The target is a cystatin-like protein from Elasmobranchii.

Target sequence: MAIDWQCRCAFIHIVFISVSTINQGLGSKSIHPHDKEVQNSLDFAVESFNTFSKDDHLFKVTRVVSARVEDLGGLLYILDAKLGRTQCRKGADENLTSCSSTEVAGLAKKFLCHFEVLSTFWRDEKYILQSNCKPLSRQE

Starting nanobody, numbered sequentially along the chain: EVQLVESGGGLVQTGDSLRLSCAASGSDLSDSTFAWFRQAPGKQRELVARVDDDGSTDYADFAKVRFTISRDTAKQTVYLQMSSLRPEDTAVYYCAVFPPRFIYWGQGTQVTVSS

Predicted complex (target, then binder):
């Protein structure tokens, strides 16, 4: 029914972050998906996803489902995004933005991911609070 | 598999002191920043204090005078000494550690300050 219902549940993922069921979203506000810091936070989260992925190809964001921001000693970006497997291999020294998504049936892989990325005020650094990705059941 | 366990919370009276402890395990965190956050019911989680790997500290305005963060690197333990507690300090206090790319949180310890 609603596409977000069960996919927002804590599914397993590649990197374990302490998963307290905290009252998420309290004080958060919607932010435009094209916002520069939303895009920077997605790039950071996807870089982390690719680092720990066992797949030999890079994934990239194919759609931003939602973006929210709140204060947490910095700006906490709460991001739901779809990722798609690209034709670019890891370690090929290629720009991810120029990588095409794989359309070949059997080779396409898609994830629905929930990322939480903190950009701290005291350092110019980003940190992953959550990175939970669920394989999408529709394979091509 | 970094784990953080907070302790030292409880019910105290206005003006009392408490010392919170946070023991970290599962990885070498000597080069990481530790921080305390708190969350009162119905409010956003907020930074209380942090201590960097070189011992540098920083505090939220409400904590600058009354709270002291410290660390014991050998034990991978961070402390929050809270003095002159007030009812508005009532919250769950969370320990956090910031290794590269990730934040890990403890389960929290309740501090309740009665009038």

Every structure and binding effect described here was computed, not measured.

## Step 1: F102M

F102M, in the binder's CDR3, was predicted to impair binding severely. In the starting design, F102 lay against target F52, in a helix, and I128, in a strand. With methionine there, the binder could not be placed reliably. Methionine is also hydrophobic, so the flat, rigid shape of the ring may have mattered. The starting design remained the reference, the best design so far.

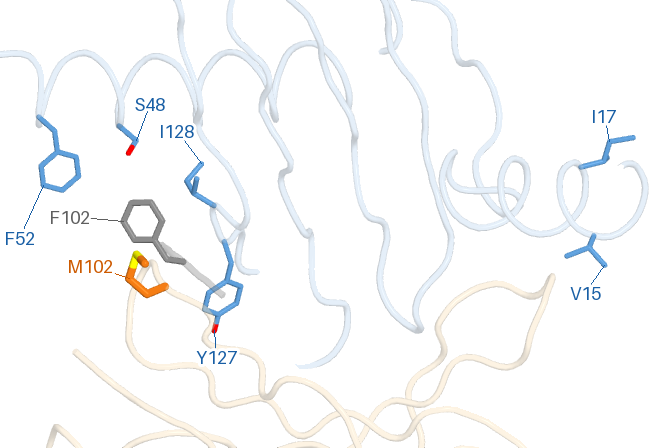
F102M near target F52 and I128, with the old side chain gray, the new one orange and target residues blue. Each close-up shows one of several predicted models, with close polar atoms joined by dashes; the text follows the consensus of the predictions, so the two can differ.

## Step 2: P99H

With P99H in CDR3, computed binding went up. Proline had only grazed target Y127, and histidine did the same, so the contacts at this position did not explain the gain. Removing proline's constraint on the backbone may have let the loop settle differently. P99H was carried forward in the new reference.

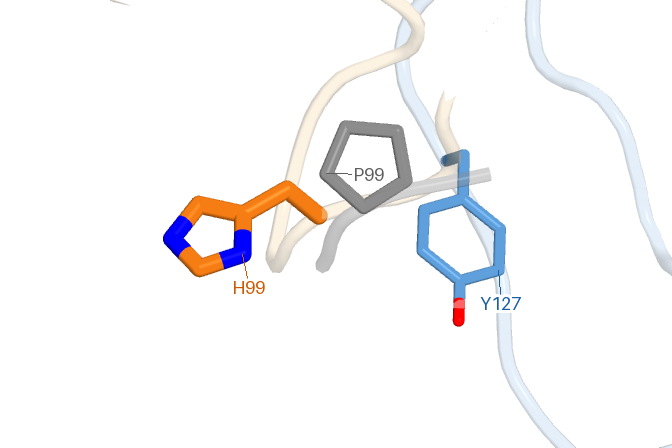
P99H beside target Y127.

## Step 3: D52E and R101G

The pair of D52E in CDR2 and R101G in CDR3 scored below the reference. Binder D52 had only brushed target W122, whereas the longer glutamate formed a salt bridge with target R123. Glycine at 101 kept the backbone hydrogen bond to target I128 but lost arginine's packing against target F44 and its salt bridge to E47. Those losses may have outweighed the new charge pair. Neither mutation was kept.

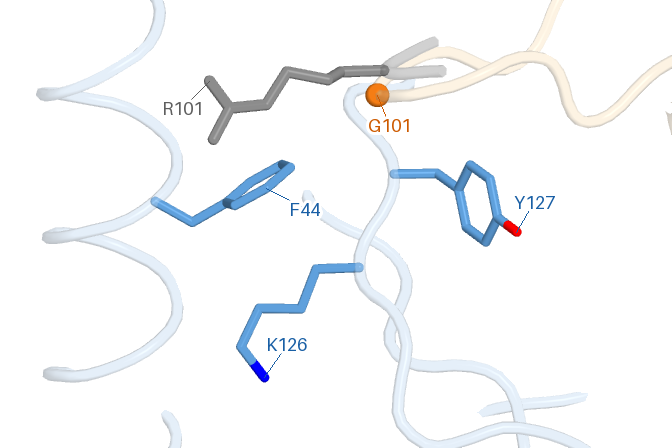
R101G near target F44, K126 and Y127, with the old binder laid onto the new pose.

## Step 4: T33I, F98N, R101G and F102Y

Combining T33I in CDR1 with F98N, R101G and F102Y in CDR3 was predicted to be very harmful. In the reference, binder T33 rested on target W122, and binder F98 covered target L118, T120, W122 and Y127. The variant had no dependable binding geometry and was dropped. A small, polar asparagine probably suited that largely hydrophobic patch poorly, although the four effects could not be separated.

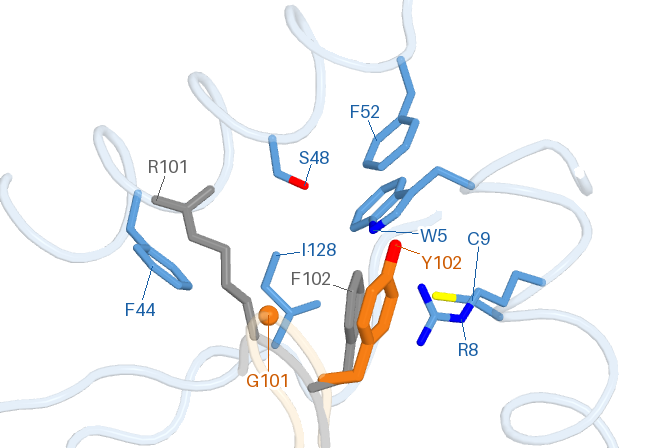
R101G and F102Y near target F44, F52 and I128, with the variant laid onto the earlier design's pose.

## Step 5: D53I and Y104N

Computed binding went down sharply with D53I in CDR2 and Y104N in CDR3. Binder D53 had formed a salt bridge with target R123, which isoleucine cannot do, while binder Y104 had no lasting target contact. No credible complex emerged. The lost charge was a plausible cause, but an effect of Y104N on loop shape could not be excluded. Both were discarded.

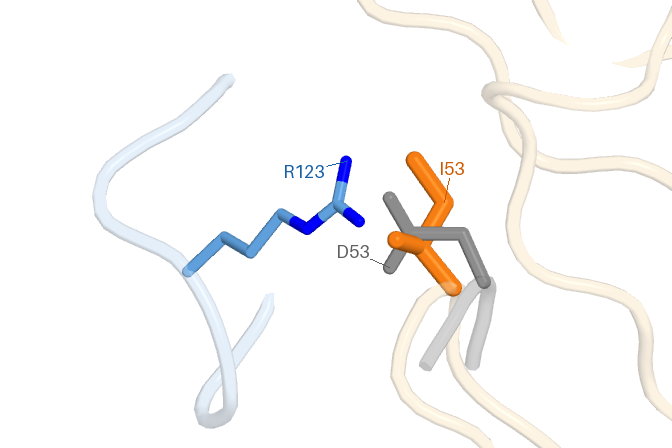
D53I beside target R123, with the variant overlaid on the earlier design's pose.

## Step 6: D31G, F102Y, I103V and Y104N

A variant with D31G in CDR1 and F102Y, I103V and Y104N in CDR3 scored far below the reference. Binder D31 had only skimmed target R123, but binder I103 had nestled among target L118, Y127 and L129, and F102 against target I128. Valine shortened one of these side chains, and tyrosine added a hydroxyl to the other. The variant's placement was too uncertain to show which changes mattered, and none was retained.

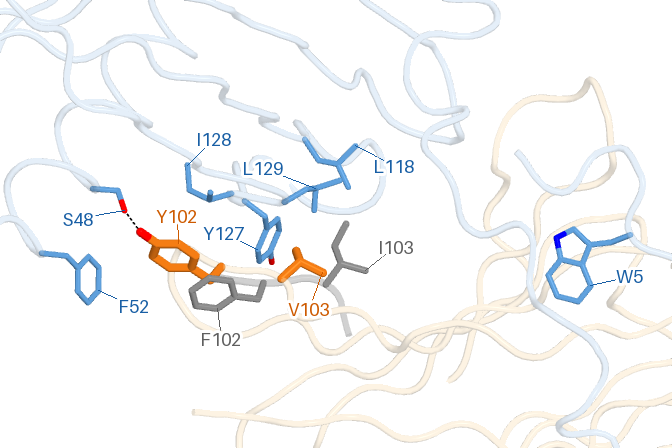
I103V and F102Y among target F52, L118, Y127, I128 and L129.

## Step 7: R101W, F102W, I103Y and Y104D

Four consecutive CDR3 mutations, R101W, F102W, I103Y and Y104D, were together predicted to impair binding greatly. This stretch had run close to a target strand, with the backbones of binder R101 and I103 hydrogen bonded to target I128. Three bulky aromatics in a row may have crowded that pairing, though there was no trustworthy model of the complex to confirm it. The reference stood.

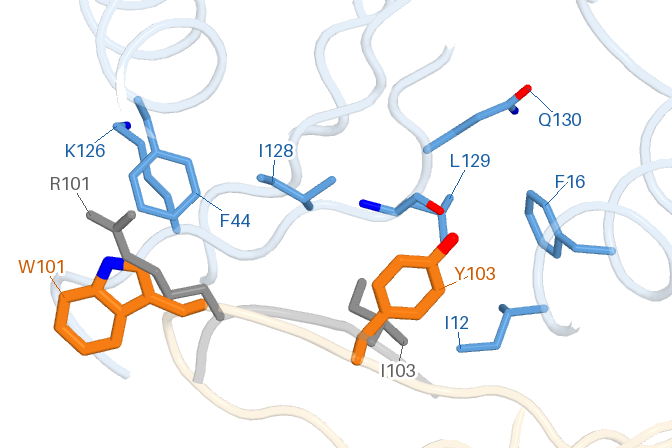
R101W and I103Y near target F44, I128 and L129, with the variant set onto the earlier design's pose.

## Step 8: R101G

With R101G alone, the binder was predicted to bind much more weakly. The mutation removed the CDR3 side chain that had met target F44 and E47, and left the binder without a well-defined position. Lost contacts or a looser backbone could have contributed. The drop had been milder alongside D52E in step 3, suggesting that the cost depended on the surrounding sequence. The variant was set aside.

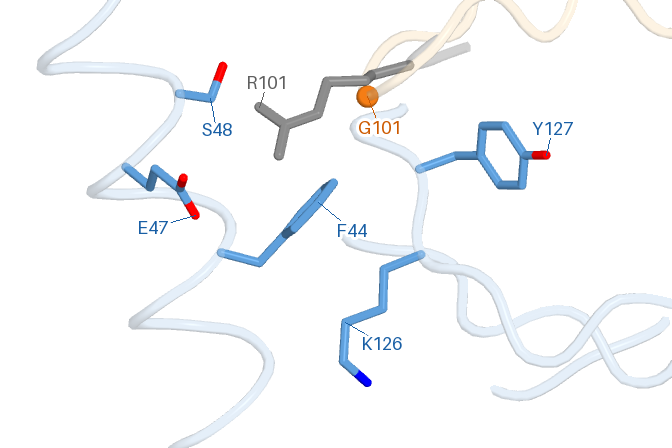
R101G beside target F44, E47 and S48.

## Step 9: D58K, H99P, P100R and I103L

D58K in CDR2, together with H99P, P100R and I103L in CDR3, sent computed binding far down. Binder D58 had made no persistent contact, and H99 and P100 only glancing ones with target Y127. Of the four, only I103 had been firmly engaged. Leucine's different branching or the shift of proline from 100 to 99 may have disturbed the loop, but the unreliable complex left the cause open. Nothing was carried forward.

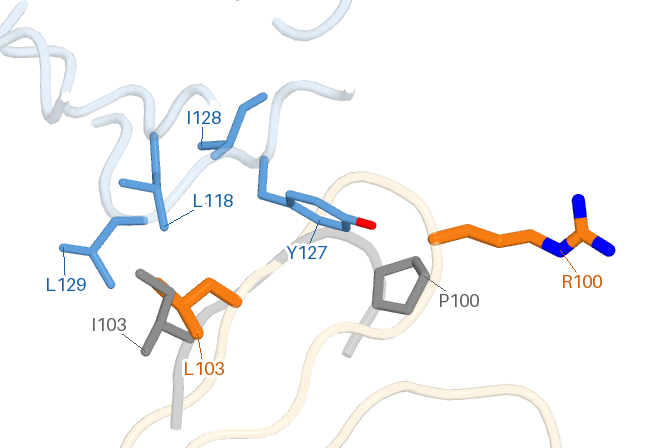
I103L and P100R near target L118, Y127, I128 and L129.

## Step 10: F98D and I103L

The CDR3 pair F98D and I103L was predicted to be strongly harmful. Both original side chains had leaned on target L118 and Y127, and the variant found no convincing fit. Aspartate would bring a charge onto a mostly nonpolar surface, where shedding its water is costly. That was a reasonable explanation, although I103L may have contributed as well. The reference did not change.

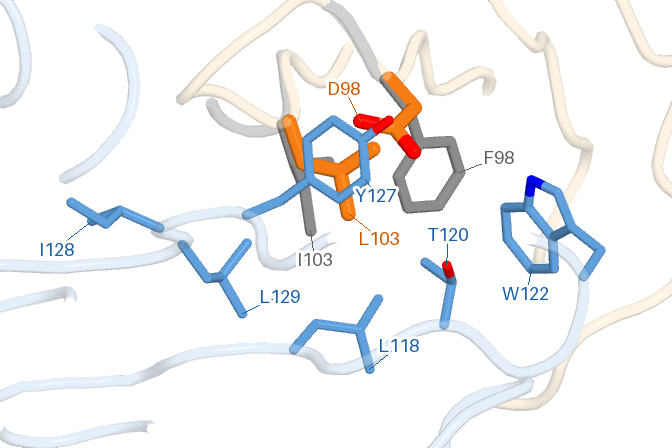
I103L and F98D near target L118, W122 and Y127, with the variant laid onto the earlier design's pose.

## Step 11: F98L and F102V

Making both F98L and F102V in CDR3 gave a design that scored far below the reference. Binder F98 had spanned target L118, T120, W122 and Y127, while binder F102 had contacted target I128. The smaller aliphatic replacements yielded no reliable complex and were not kept. As in step 1, hydrophobicity alone seemed insufficient, with at least one of these sites favoring a ring's size or shape.

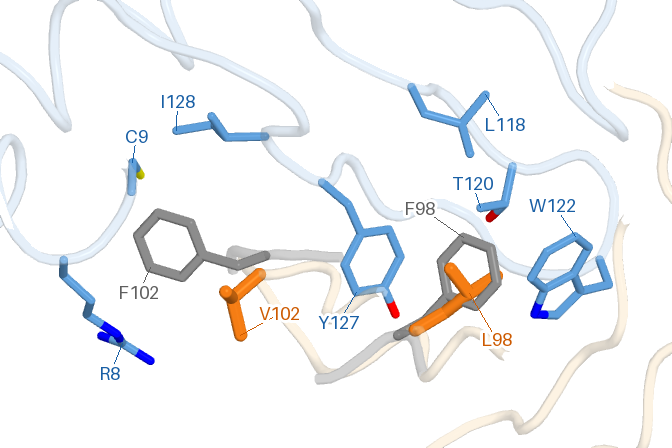
F98L and F102V near target W122, Y127 and I128, with the variant superposed on the earlier design's pose.

## Step 12: D31Q and F98V

Computed binding fell steeply with D31Q in CDR1 and F98V in CDR3. Binder D31 had been at the fringe of the interface, near target R123, whereas F98 had been central. A short, branched valine probably could not cover the surface around target W122 and Y127 as the ring had. That mutation was not isolated, however, and the new contacts were uncertain. The pair was dropped.

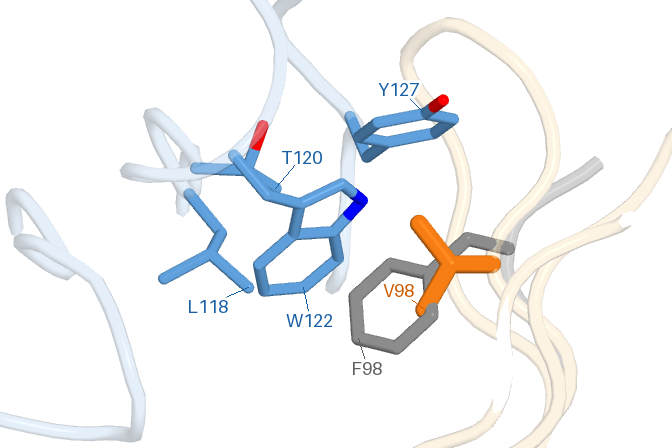
F98V near target L118, T120, W122 and Y127, with the variant placed on the earlier design's pose.

## Step 13: R50L, D53T, R101I and F102Y

R50L and D53T in CDR2, with R101I and F102Y in CDR3, were predicted to impair binding heavily. Binder R50 had lain against target W122, while binder D53 and R101 had formed salt bridges with target R123 and E47, respectively. Neutral replacements could make neither bridge, which may partly explain why the variant had no clear binding mode. All four mutations were left behind.

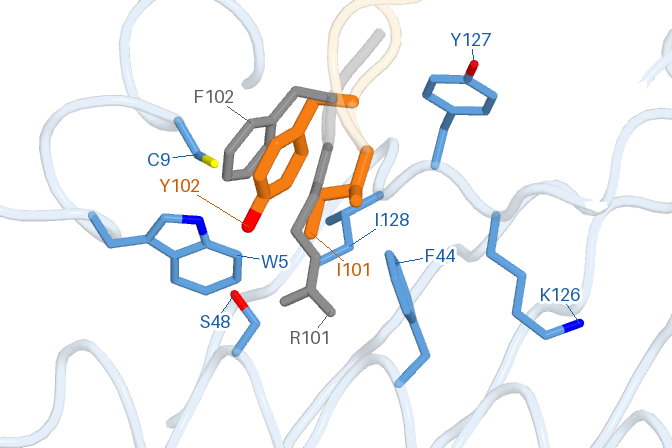
R101I and F102Y near target F44, S48 and I128, with the variant overlaid on the earlier design's pose.

## Step 14: I103R

On its own, the CDR3 mutation I103R was predicted to be very harmful. Isoleucine had pointed toward target L118, Y127 and L129 while its backbone bonded to target I128. The arginine variant could not be positioned with any certainty and was discarded. A long, charged side chain was probably hard to fit among those hydrophobic residues without prying the backbones apart.

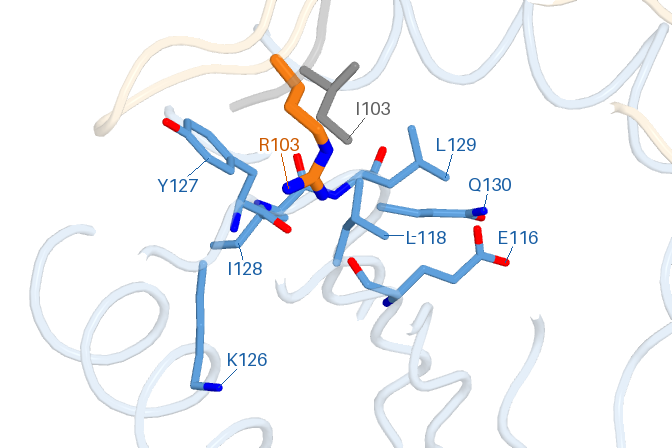
I103R among target L118, Y127, I128 and L129, with the variant set onto the earlier design's pose.

## Step 15: T33F and R50L

A binder carrying T33F in CDR1 and R50L in CDR2 was predicted to bind far more weakly. Both original residues had touched W122 in a target loop, and no dependable arrangement replaced those contacts. Phenylalanine may have crowded the tryptophan, or leucine may have lacked arginine's reach and its attraction to aromatic rings. The reference was retained.

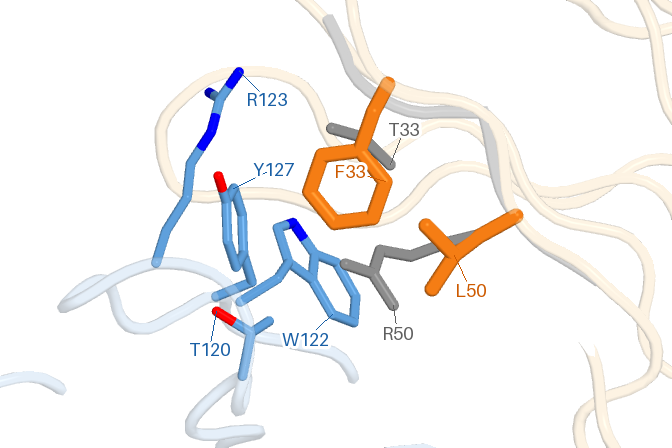
T33F and R50L around target W122 and R123, with the variant laid onto the earlier design's pose.

## Step 16: L29F, D58G, R101G and I103G

Together, L29F in CDR1, D58G in CDR2, and R101G and I103G in CDR3 were predicted to improve binding. Binder positions 29 and 58 had no stable target contact before or after. The CDR3 glycines gave up side-chain contacts with target F44, E47, L118, Y127 and L129, yet both kept their backbone hydrogen bonds to target I128. Elsewhere, binder framework residue L47 gained a backbone hydrogen bond with target L72.

Removing side chains may have let the nanobody seat itself differently, but no single mutation could be credited. R101G had scored far lower alone, so its effect evidently depended on its companions. All four mutations entered the new reference.

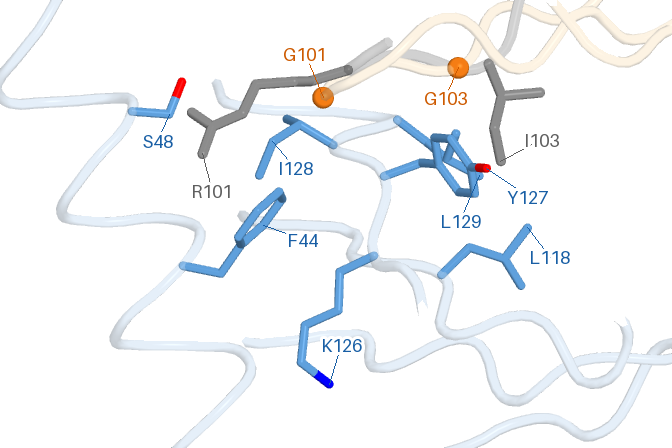
R101G and I103G near target F44, L118, Y127, I128 and L129.

## Step 17: D53E and P100R

With D53E in CDR2 and P100R in CDR3, the design scored above the reference. Glutamate preserved the salt bridge to target R123, and neighboring binder D52 gained one to the same arginine. Arginine at 100 lost proline's faint contact with target Y127 and made no lasting one of its own. Better charge pairing may have accounted for the gain, though removing a proline could also have relaxed CDR3. Both mutations were kept.

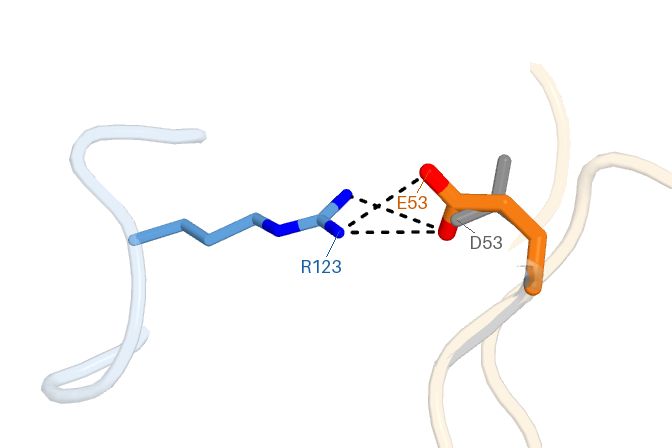
D53E beside target R123, with the old binder laid onto the new pose.

## The resulting design

The design from step 17 was the best overall, carrying L29F, D53E, D58G, P99H, P100R, R101G and I103G. It scored far above the starting nanobody, and its interface was predicted with confidence.

Final sequence: EVQLVESGGGLVQTGDSLRLSCAASGSDFSDSTFAWFRQAPGKQRELVARVDEDGSTGYADFAKVRFTISRDTAKQTVYLQMSSLRPEDTAVYYCAVFHRGFGYWGQGTQVTVSS

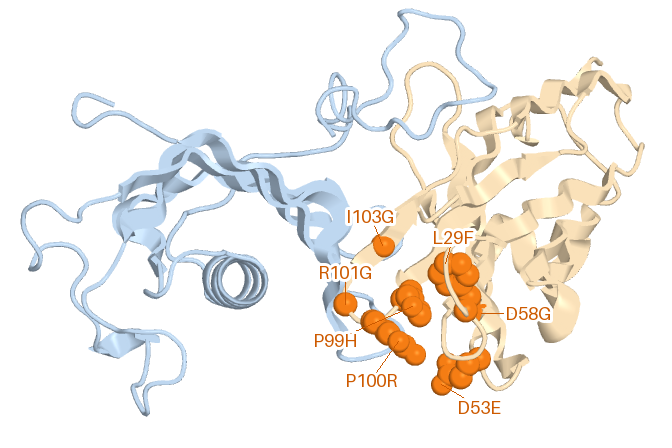
The whole final complex, with the target pale blue, the binder pale orange and side chains that differ from the start as orange spheres.

## What the predictions favored

The predictions favored a CDR3 whose backbone paired with target I128 through binder positions 101 and 103, supported by two phenylalanines. Binder F98 covered target L118, W122, Y127 and L129, while binder F102 met target F52 and I128. Every variant that replaced either ring scored far lower, although only F102M was tested alone. Glycine served at 101 and 103 when introduced at both, along with L29F and D58G. At 99, histidine was preferred to proline.

In CDR2, the best design offered acidic side chains at 52 and 53 to target R123, and kept binder R50 against target W122. Its framework, which was never varied, also took part. Binder F37, R45 and L47 gathered around target L72, R45 paired with target E70, Q44 bonded to the backbone of target D71, and W105 rested on target L129.

The changes to avoid were a long, charged side chain at binder 103, R101G on its own, and loss of the ring at 102. Combined mutations also argued, less directly, against replacing F98, removing the acid at 53, or disturbing binder T33 and R50 beside target W122.